# Minibinder mutations at the surface of a Campylobacter concisus DZANK-type protein

Target sequence: MNNNPVKCLFCAEEIEKDLDFCPICDTQLKTQCPFCKEEVKTNATKCKFCGENLHFMPKTKKEIIKEQEESERKRLQKLKEEAREEQLKKRKRRRGNSLERAKAA

Starting minibinder, 92 residues: NQYNLRLSEEDLEALINILRILIQNGADREIIRVTLRTINRIIDAVRYGGEFTEELYEELAAELYRELGGDEDARFAARIIIRILRRILREQ

A model of the two together, with the target as the first chain:
Amino acid sequence: MNNNPVKCLFCAEEIEKDLDFCPICDTQLKTQCPFCKEEVKTNATKCKFCGENLHFMPKTKKEIIKEQEESERKRLQKLKEEAREEQLKKRKRRRGNSLERAKAA
Amino acid sequence: NQYNLRLSEEDLEALINILRILIQNGADREIIRVTLRTINRIIDAVRYGGEFTEELYEELAAELYRELGGDEDARFAARIIIRILRRILREQ
């Protein structure tokens, strides 16, 4: 039978196998290797697929979501600033052209 | 009469693993020392009398919140250790 419980990687509580997060300590149990993108255990110190050294910070689902939202907000703010700068460049070009027409007249 | 030694090898290894994660992630020396001191206090309490009391749990939880809870890189340790302590208390 494949229903044997396992111990949480961090708090040692008996839990169901193959969970993404521990229901007791709330800690992420599976993540991706940042080098090869294969799924690894969050407590791994070395990736068994690519051999790179790993040092994951144990985080909750809420913390991971908050970090993802903050990263998305920073990216959106950067895009808004780039668009504002491009609009400013267009206004400088139009103002310069108007001045040259006025001088010619 | 055996002492009530309810700190399993798995519980001890989980506590030591948290200390290892703090070290690997570059935690301040003060945080590492507090964590090690907490682990030693748990071991000492189990050795004497064989029970992990609610009073000890509350004292250790308060210490962990005070010393580790304000550090973003160490807060996880307080969170997880407190869950381990609750399990030990529950299983007596």

The target is a DZANK-type domain-containing protein from Campylobacter concisus, possibly represented here by a single domain. The site consists mostly of loops, including the stretches around F10 and C11, I24 to T27, and M57 to T60. In the starting design, binder helix 1 places I21 and N25 against target F10, M57 and P58. Helix 4 contributes the hydrophobic F76, I80 and I84, along with arginines that reach target backbone groups and the acidic E13 and D26.

All structures and effects described here come from computation, and none has been tested at the bench. Each mutant is made from, and compared with, the best design so far, called the current lead. Mutations always refer to the binder.

## The early turns of helix 1

The mutant combining A14I in helix 1 with R90E in helix 4 is predicted to bind worse than the starting design and is not kept. A14 only grazes target F10, C11 and A12, while R90 forms a salt bridge with target E13. The mutant has no reliable docked structure. Isoleucine may crowd the target loop, and glutamate would face a like charge, but the two effects cannot be separated.

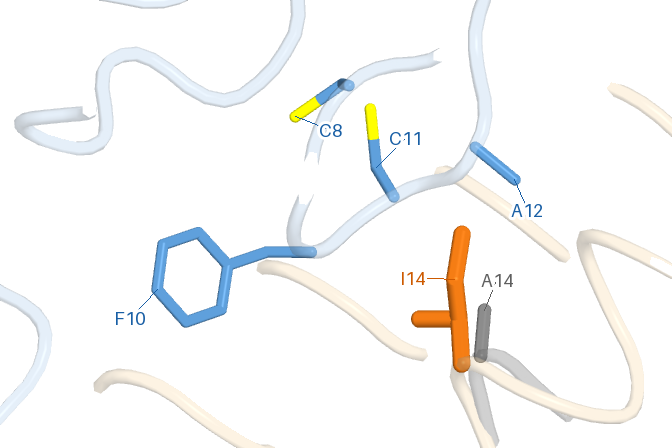
A14I beside target C8, F10, C11 and A12, with the old side chain in gray, the new one in orange and target residues in blue. The close-ups each come from a single predicted structure, whose polar contacts are dashed; the description keeps to bonds found in a majority of the models.

E10T, in helix 1, is predicted to weaken binding and is also dropped. E10 lies at the fringe of the site, scarcely reaching target K7 and A12, and the threonine version cannot be placed with confidence. Such light contact explains little, although losing a negative charge near the lysine could contribute.

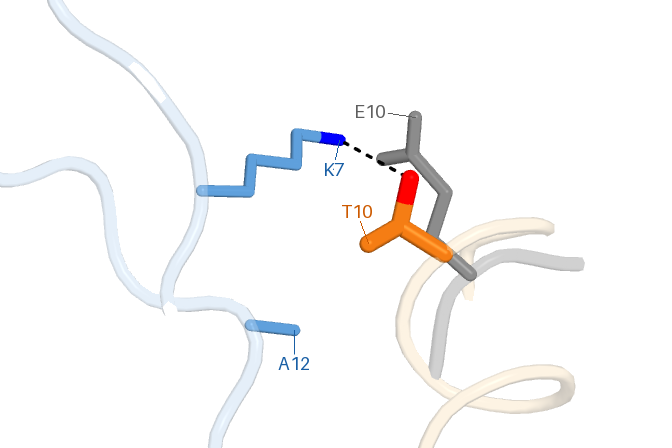
Position 10 of the binder, mutated E10T, with target K7 and A12.

## Helix 4 and the preceding loop

I80P is predicted to improve binding, and this mutant becomes the current lead. Proline in helix 4 lies against the same target residues as isoleucine did: F10, C11 and C25. In helix 1, A14 and N17 now pack on target F10, and N17 hydrogen-bonds to the backbone of target L9. In exchange, R79 leaves target T27 and T60, and R83 loses its hydrogen bond to the target I24 backbone. Proline usually strains a helix, but here its compact ring may let helix 1 settle closer to the target.

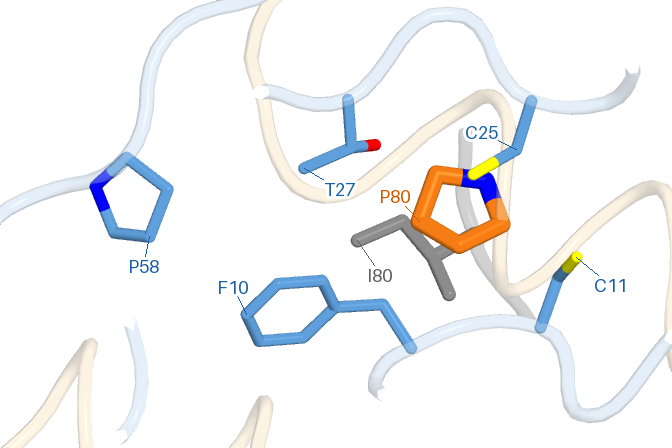
I80P amid target F10, C11, C25, T27 and P58.

With Q24N, P80A and R83A together, the binder is much less likely to bind, by the model, and P80 stays. Q24 in helix 1 only brushes target T45 and H55. P80 covers the patch around target F10, and R83 rests on target C11, E13 and I24, forming a salt bridge with E13. No dependable pose emerges. The two alanines plausibly strip too much from helix 4, though no single mutation can be blamed.

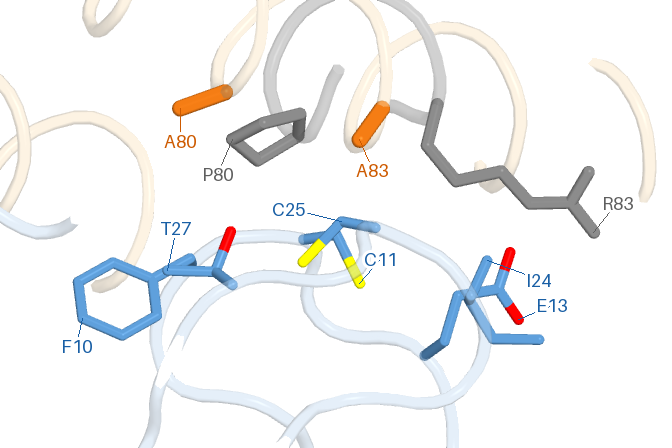
R83A and P80A, shown with target F10, C11, E13, I24, C25 and T27.

The combination of L22F, R75F and F76Y is predicted to impair binding severely and is discarded. L22 in helix 1 is marginal to target M57, as R75 is to target T60 and E63. F76 is more deeply engaged, lying against target F10, T27 and P58. The mutant's placement is uncertain, so crowding by the new rings or burial of the tyrosine hydroxyl remain only possibilities.

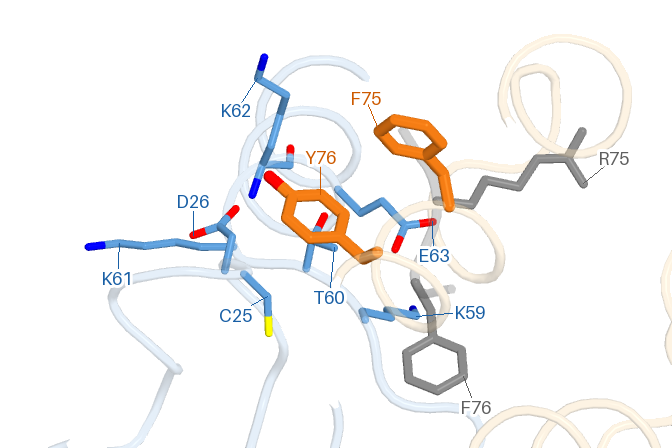
F76Y and R75F near target C25, D26 and the stretch from K59 to E63.

R79L on its own is predicted to weaken binding greatly, leaving the lead unchanged. The arginine donates a hydrogen bond to the backbone of target I24 and lies along target C25 and D26. With leucine, the model finds no convincing complex. This part of the target appears to need a long polar donor, which a shorter hydrocarbon cannot replace.

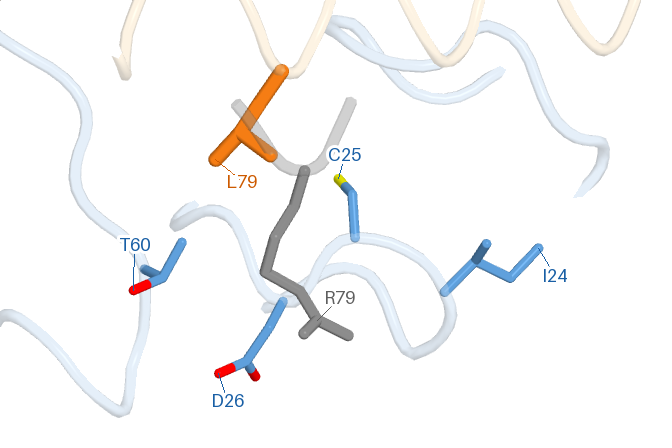
R79L alongside target I24, C25, D26 and T60.

D71E, in the loop before helix 4, is predicted to bind far worse and is rejected. D71 hydrogen-bonds to target K62 through its backbone, and the mutant lacks a trustworthy pose. Glutamate retains both that backbone and the charge, so the contacts do not explain the result.

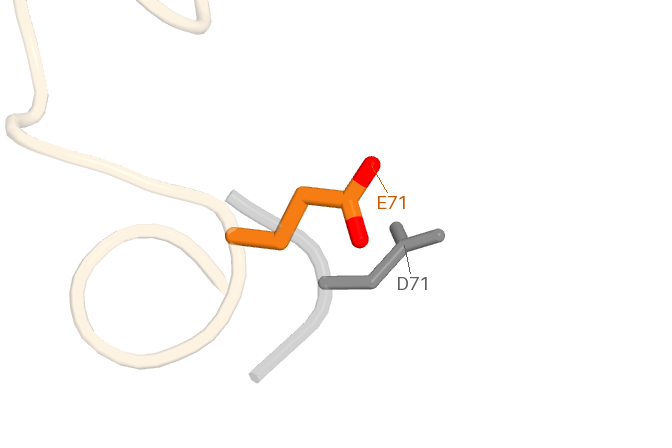
D71E in the binder loop, with no target residue near enough to draw.

A mutant carrying D73Q, R79P and R87M, all in helix 4, is far less likely to bind, by the model, and is set aside. D73 pairs with target K66, and R79 binds the target I24 backbone. R87 hydrogen-bonds to the target C11 backbone and forms a salt bridge with target E13. No clear binding mode survives. All three charges are removed and another proline enters the helix, and any of these changes could contribute.

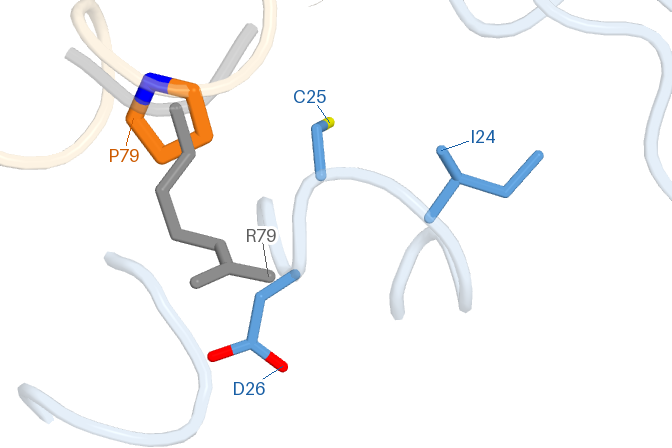
R79P next to target I24, C25 and D26.

## Helix 1 and the adjoining face of helix 4

Together, I21V and Q24N are predicted to strengthen binding greatly, and both pass into the new lead. V21 keeps the isoleucine's contacts with target F10, N43 and P58 but releases M57. Where Q24 barely reached the target, N24 packs on T45 and hydrogen-bonds to the L54 backbone, while its own backbone bonds to target H55. Binder N17 gains a hydrogen bond to target N43 and binder N25 meets target H55, although R20 loses its bond to the target N43 backbone.

Each new side chain is one carbon shorter, which may let helix 1 approach these loops closely enough for polar groups to pair. Neither mutation is tested alone. Q24N also appeared in the unfavorable mutant with P80A and R83A, so it evidently cannot offset those changes.

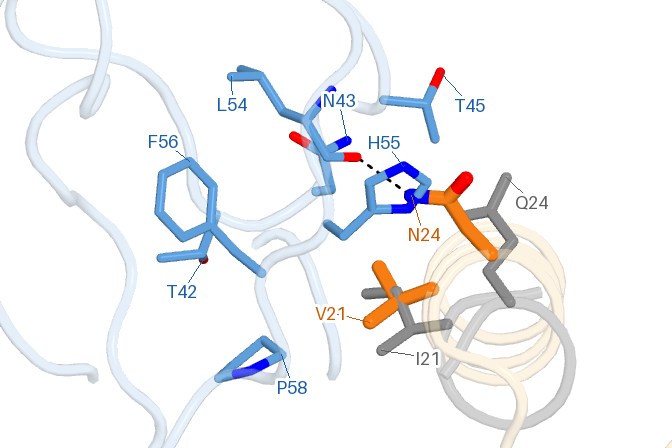
I21V and Q24N facing target T42, N43, T45, L54, H55, F56 and P58.

Introducing A14L, R20Q and F76L is predicted to impair binding sharply, and none is retained. In the current lead, A14 sits against target F10 and C11, R20 against target T45, and F76 against target F10, T27, M57 and P58. The mutant cannot be docked reliably. Leucine may be too large at position 14 yet too small to replace the aromatic ring at position 76.

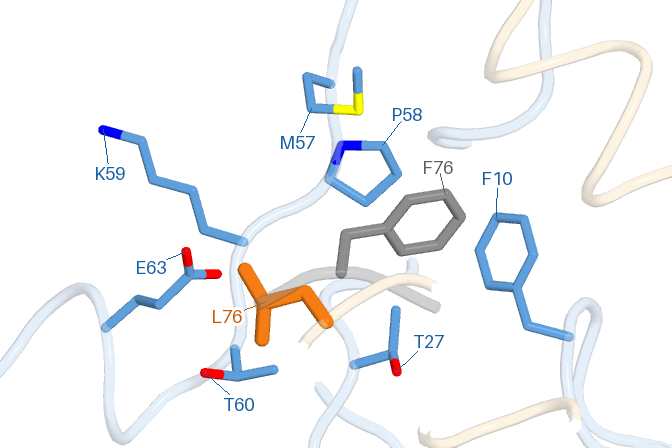
F76L with target F10, T27, M57, P58 and T60 among its surroundings.

The helix 1 mutant E10M, A14T and I18T is predicted to bind much worse and goes no further. E10 contacts target K7, A14 contacts target F10 and C11, and I18 also lies on F10. The new complex is poorly defined. Threonines would bring hydroxyls to a hydrophobic contact and favor helix less than the residues they replace. Every enlargement of A14 so far has accompanied a predicted loss, though always alongside other mutations.

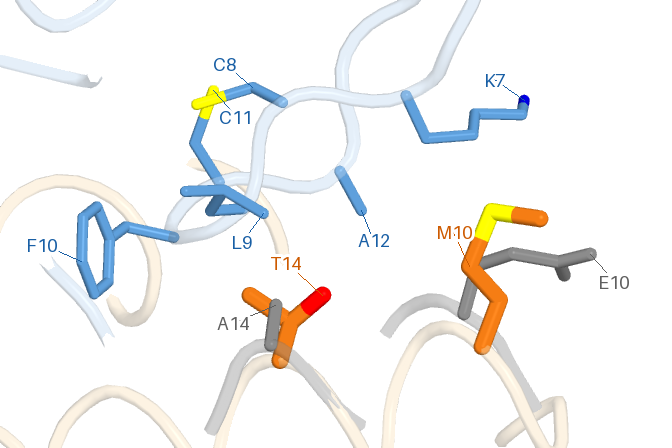
A14T and E10M opposite the target segment from K7 to A12.

L22F, A27M and R79L together make the design much less likely to bind, by the model, and the lead stands. L22 now rests on target M57, whereas the loop residue A27 has no lasting target contact. R79 packs on target C25 and hydrogen-bonds to its backbone, despite the nearby positive charge of target K62. The model again settles on no pose. Given its earlier effect alone, R79L may be enough to account for this.

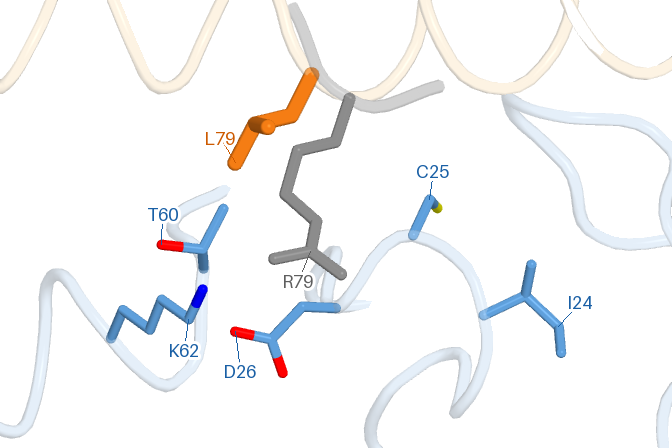
R79L in the neighborhood of target I24, C25, D26, T60 and K62.

## The rim of the interface and positions beyond it

A62S with E72R leaves predicted binding about the same and is not adopted. Position 62, in helix 3, stays clear of the target. E72 in helix 4 has no steady partner, whereas R72 forms a salt bridge with target E67 but also approaches the positive target K59. Among other shifts, R75 pairs with target E63 and R83 loses its salt bridge to target E13. The gains and costs may simply cancel.

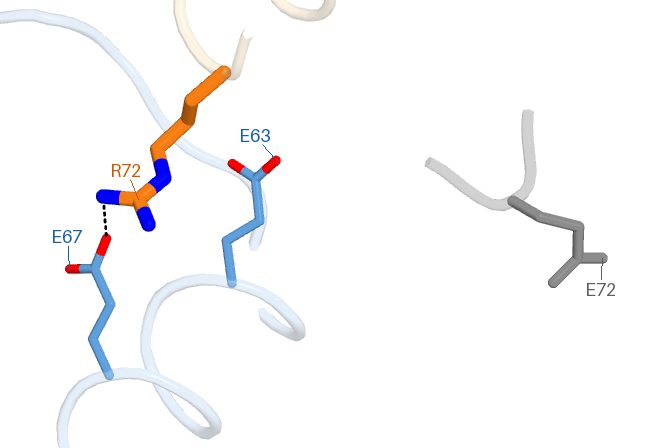
E72R with target E63 and E67.

D71S makes no appreciable difference to predicted binding, so the lead keeps D71. The loop's backbone hydrogen bond to target K62 disappears, and serine finds no replacement. Meanwhile D73 takes over from L22 on target M57, R75 pairs with target E63, and R83 reaches target C25. The K62 bond thus seems dispensable in this lead, and the earlier D71E result remains unexplained.

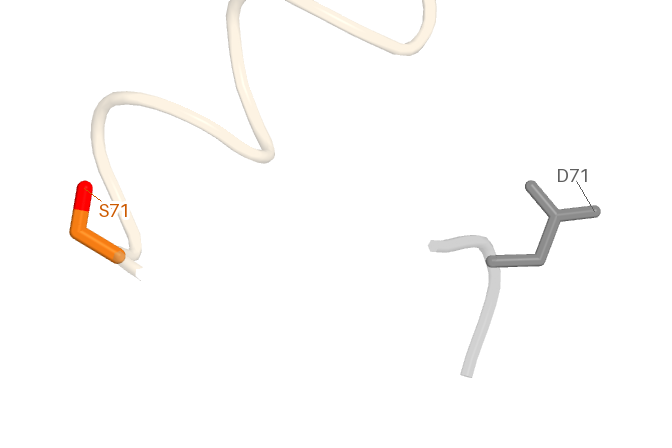
The D71S mutation, with no target residue within drawing range.

The pair D11T and I81T is predicted to weaken binding markedly and is not carried forward. D11 in helix 1 just skims target A12, and I81 in helix 4 has no persistent target contact. The mutant gives no credible pose, which these contacts do not explain. One possibility is that I81 supports the binder's own core, where threonine would be too small and polar.

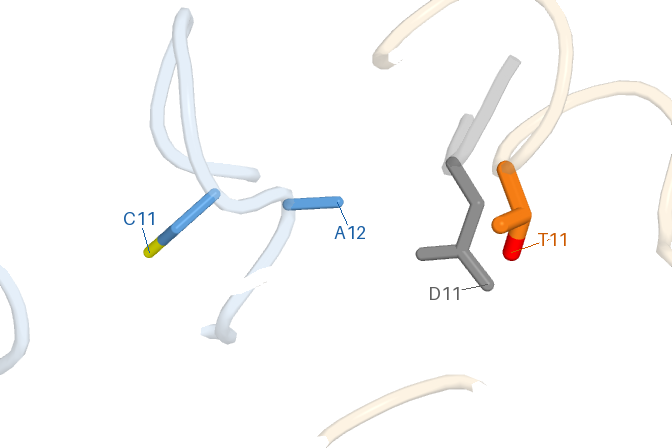
D11T close to target C11 and A12.

With E63I in binder helix 3, predicted binding is essentially unchanged and the lead stays. Neither side chain engages the target consistently. Small additions elsewhere, D73 on target M57 and R87 on target E13, bring no evident benefit.

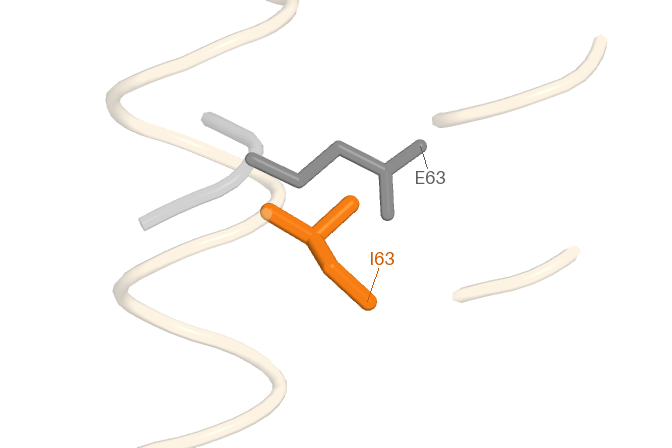
Binder mutation E63I, too far from the target for any of its residues to appear.

The mutant combining D11T, E72R and D73E is predicted to bind better and becomes the current lead. T11, like the aspartate, only skims target A12. The previously unengaged position 72 now packs on target K59 and E63 and forms a salt bridge with target E67, despite the like charge of K59. E73 trades the aspartate's salt bridge with target K66 for packing on target M57, a contact that L22 loses. R75 pairs with target E63 and R79 regains target T27 and T60, while R83 gives up its salt bridge to target E13.

Because E72R was neutral alongside A62S, the gain may depend on D73E or on the combination, but no mutant isolates the cause. The tolerance of T11 here also points to I81T as the likelier source of the earlier loss.

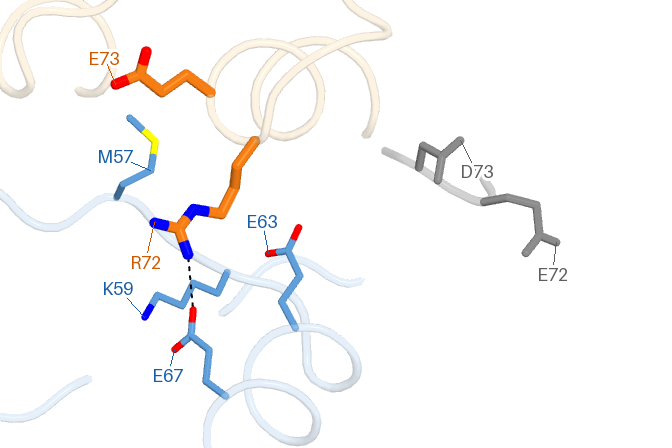
E72R and D73E against target M57, K59, E63 and E67.

N40S, in helix 2, has no notable effect on predicted binding and is left out. Neither asparagine nor serine makes steady contact with the target, consistent with a position outside the interface.

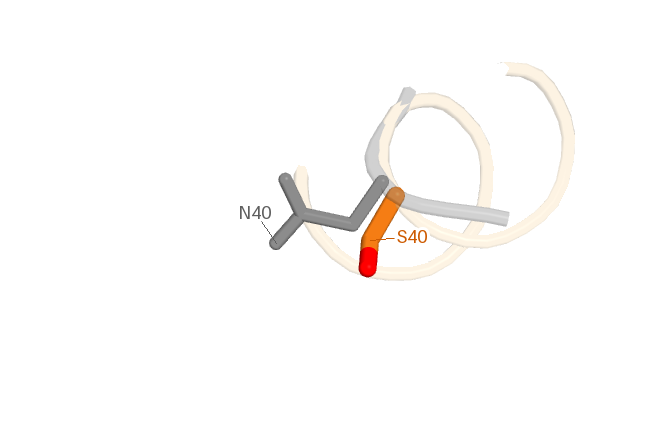
N40S, shown without target residues because none lies close by.

## Contacts around target F10 and M57

Combining N17M, N25T and F76E is predicted to impair binding heavily, and the lead is retained. N17 packs on target F10 and N43 and hydrogen-bonds to N43 and the L9 backbone. N25 lies on target H55 and M57 and bonds to the F56 backbone, while F76 covers target F10, T27, M57 and P58. No well-supported complex results. Methionine cannot reproduce the amide's bonds, threonine may not reach as far, and glutamate would put a charge in a largely nonpolar patch. Their separate contributions are unknown.

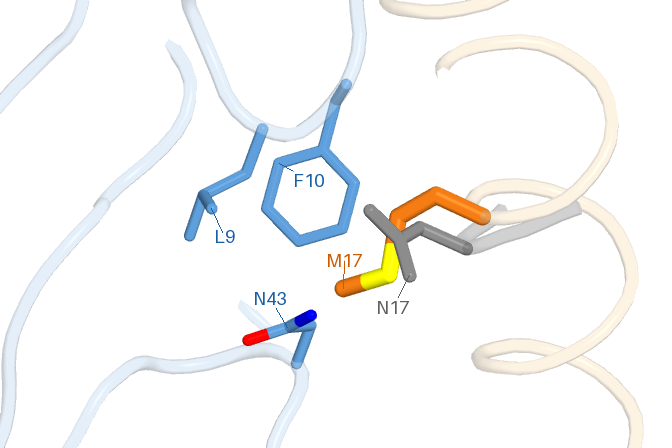
N17M beside target L9, F10 and N43.

## The resulting complex

The best design overall carries D11T, I21V, Q24N, E72R, D73E and I80P. It is predicted to bind far better than the starting design, and its interface is modelled with confidence.

Final sequence: NQYNLRLSEETLEALINILRVLINNGADREIIRVTLRTINRIIDAVRYGGEFTEELYEELAAELYRELGGDREARFAARPIIRILRRILREQ

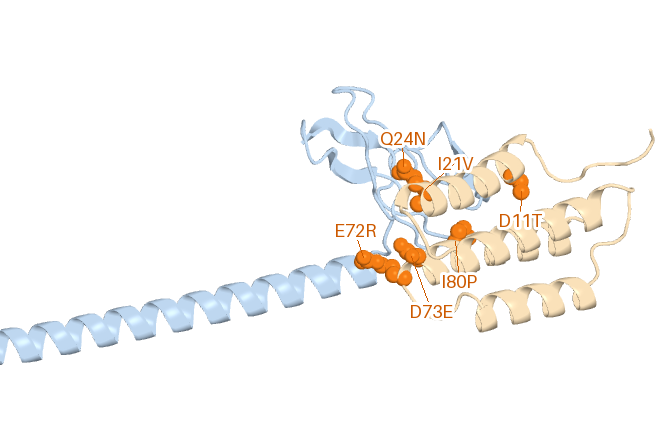
The whole final complex, with the target in pale blue, the binder in pale orange and side chains that differ from the start as orange spheres.

## What this target wants from a binder

The predictions favor close nonpolar packing around target F10 and C11, supplied by binder A14, I18, V21, F76, P80 and I84. Compact side chains suit positions 14, 21 and 80, and the proline advantage is specific to a comparison with isoleucine. Phenylalanine at 76 spans target F10, M57 and P58, although its replacements were only tested in combination.

Around this patch, the models favor short amides at 17, 24 and 25, which hydrogen-bond to target N43 and the backbones of L9, L54 and F56. Helix 4 is best served by long, positive donors: R79 and R83 for the target I24 and C25 backbones, and R87 and R90 for target E13. At the rim, R72 and R75 complement target E67 and E63, with E73 lying on target M57.

The clearest changes to avoid are R79L, E10T and D71E, each predicted to be harmful on its own. Evidence from combined mutations also argues against enlarging A14, replacing F76, making I18 or I81 polar, or removing the arginines that face target E13.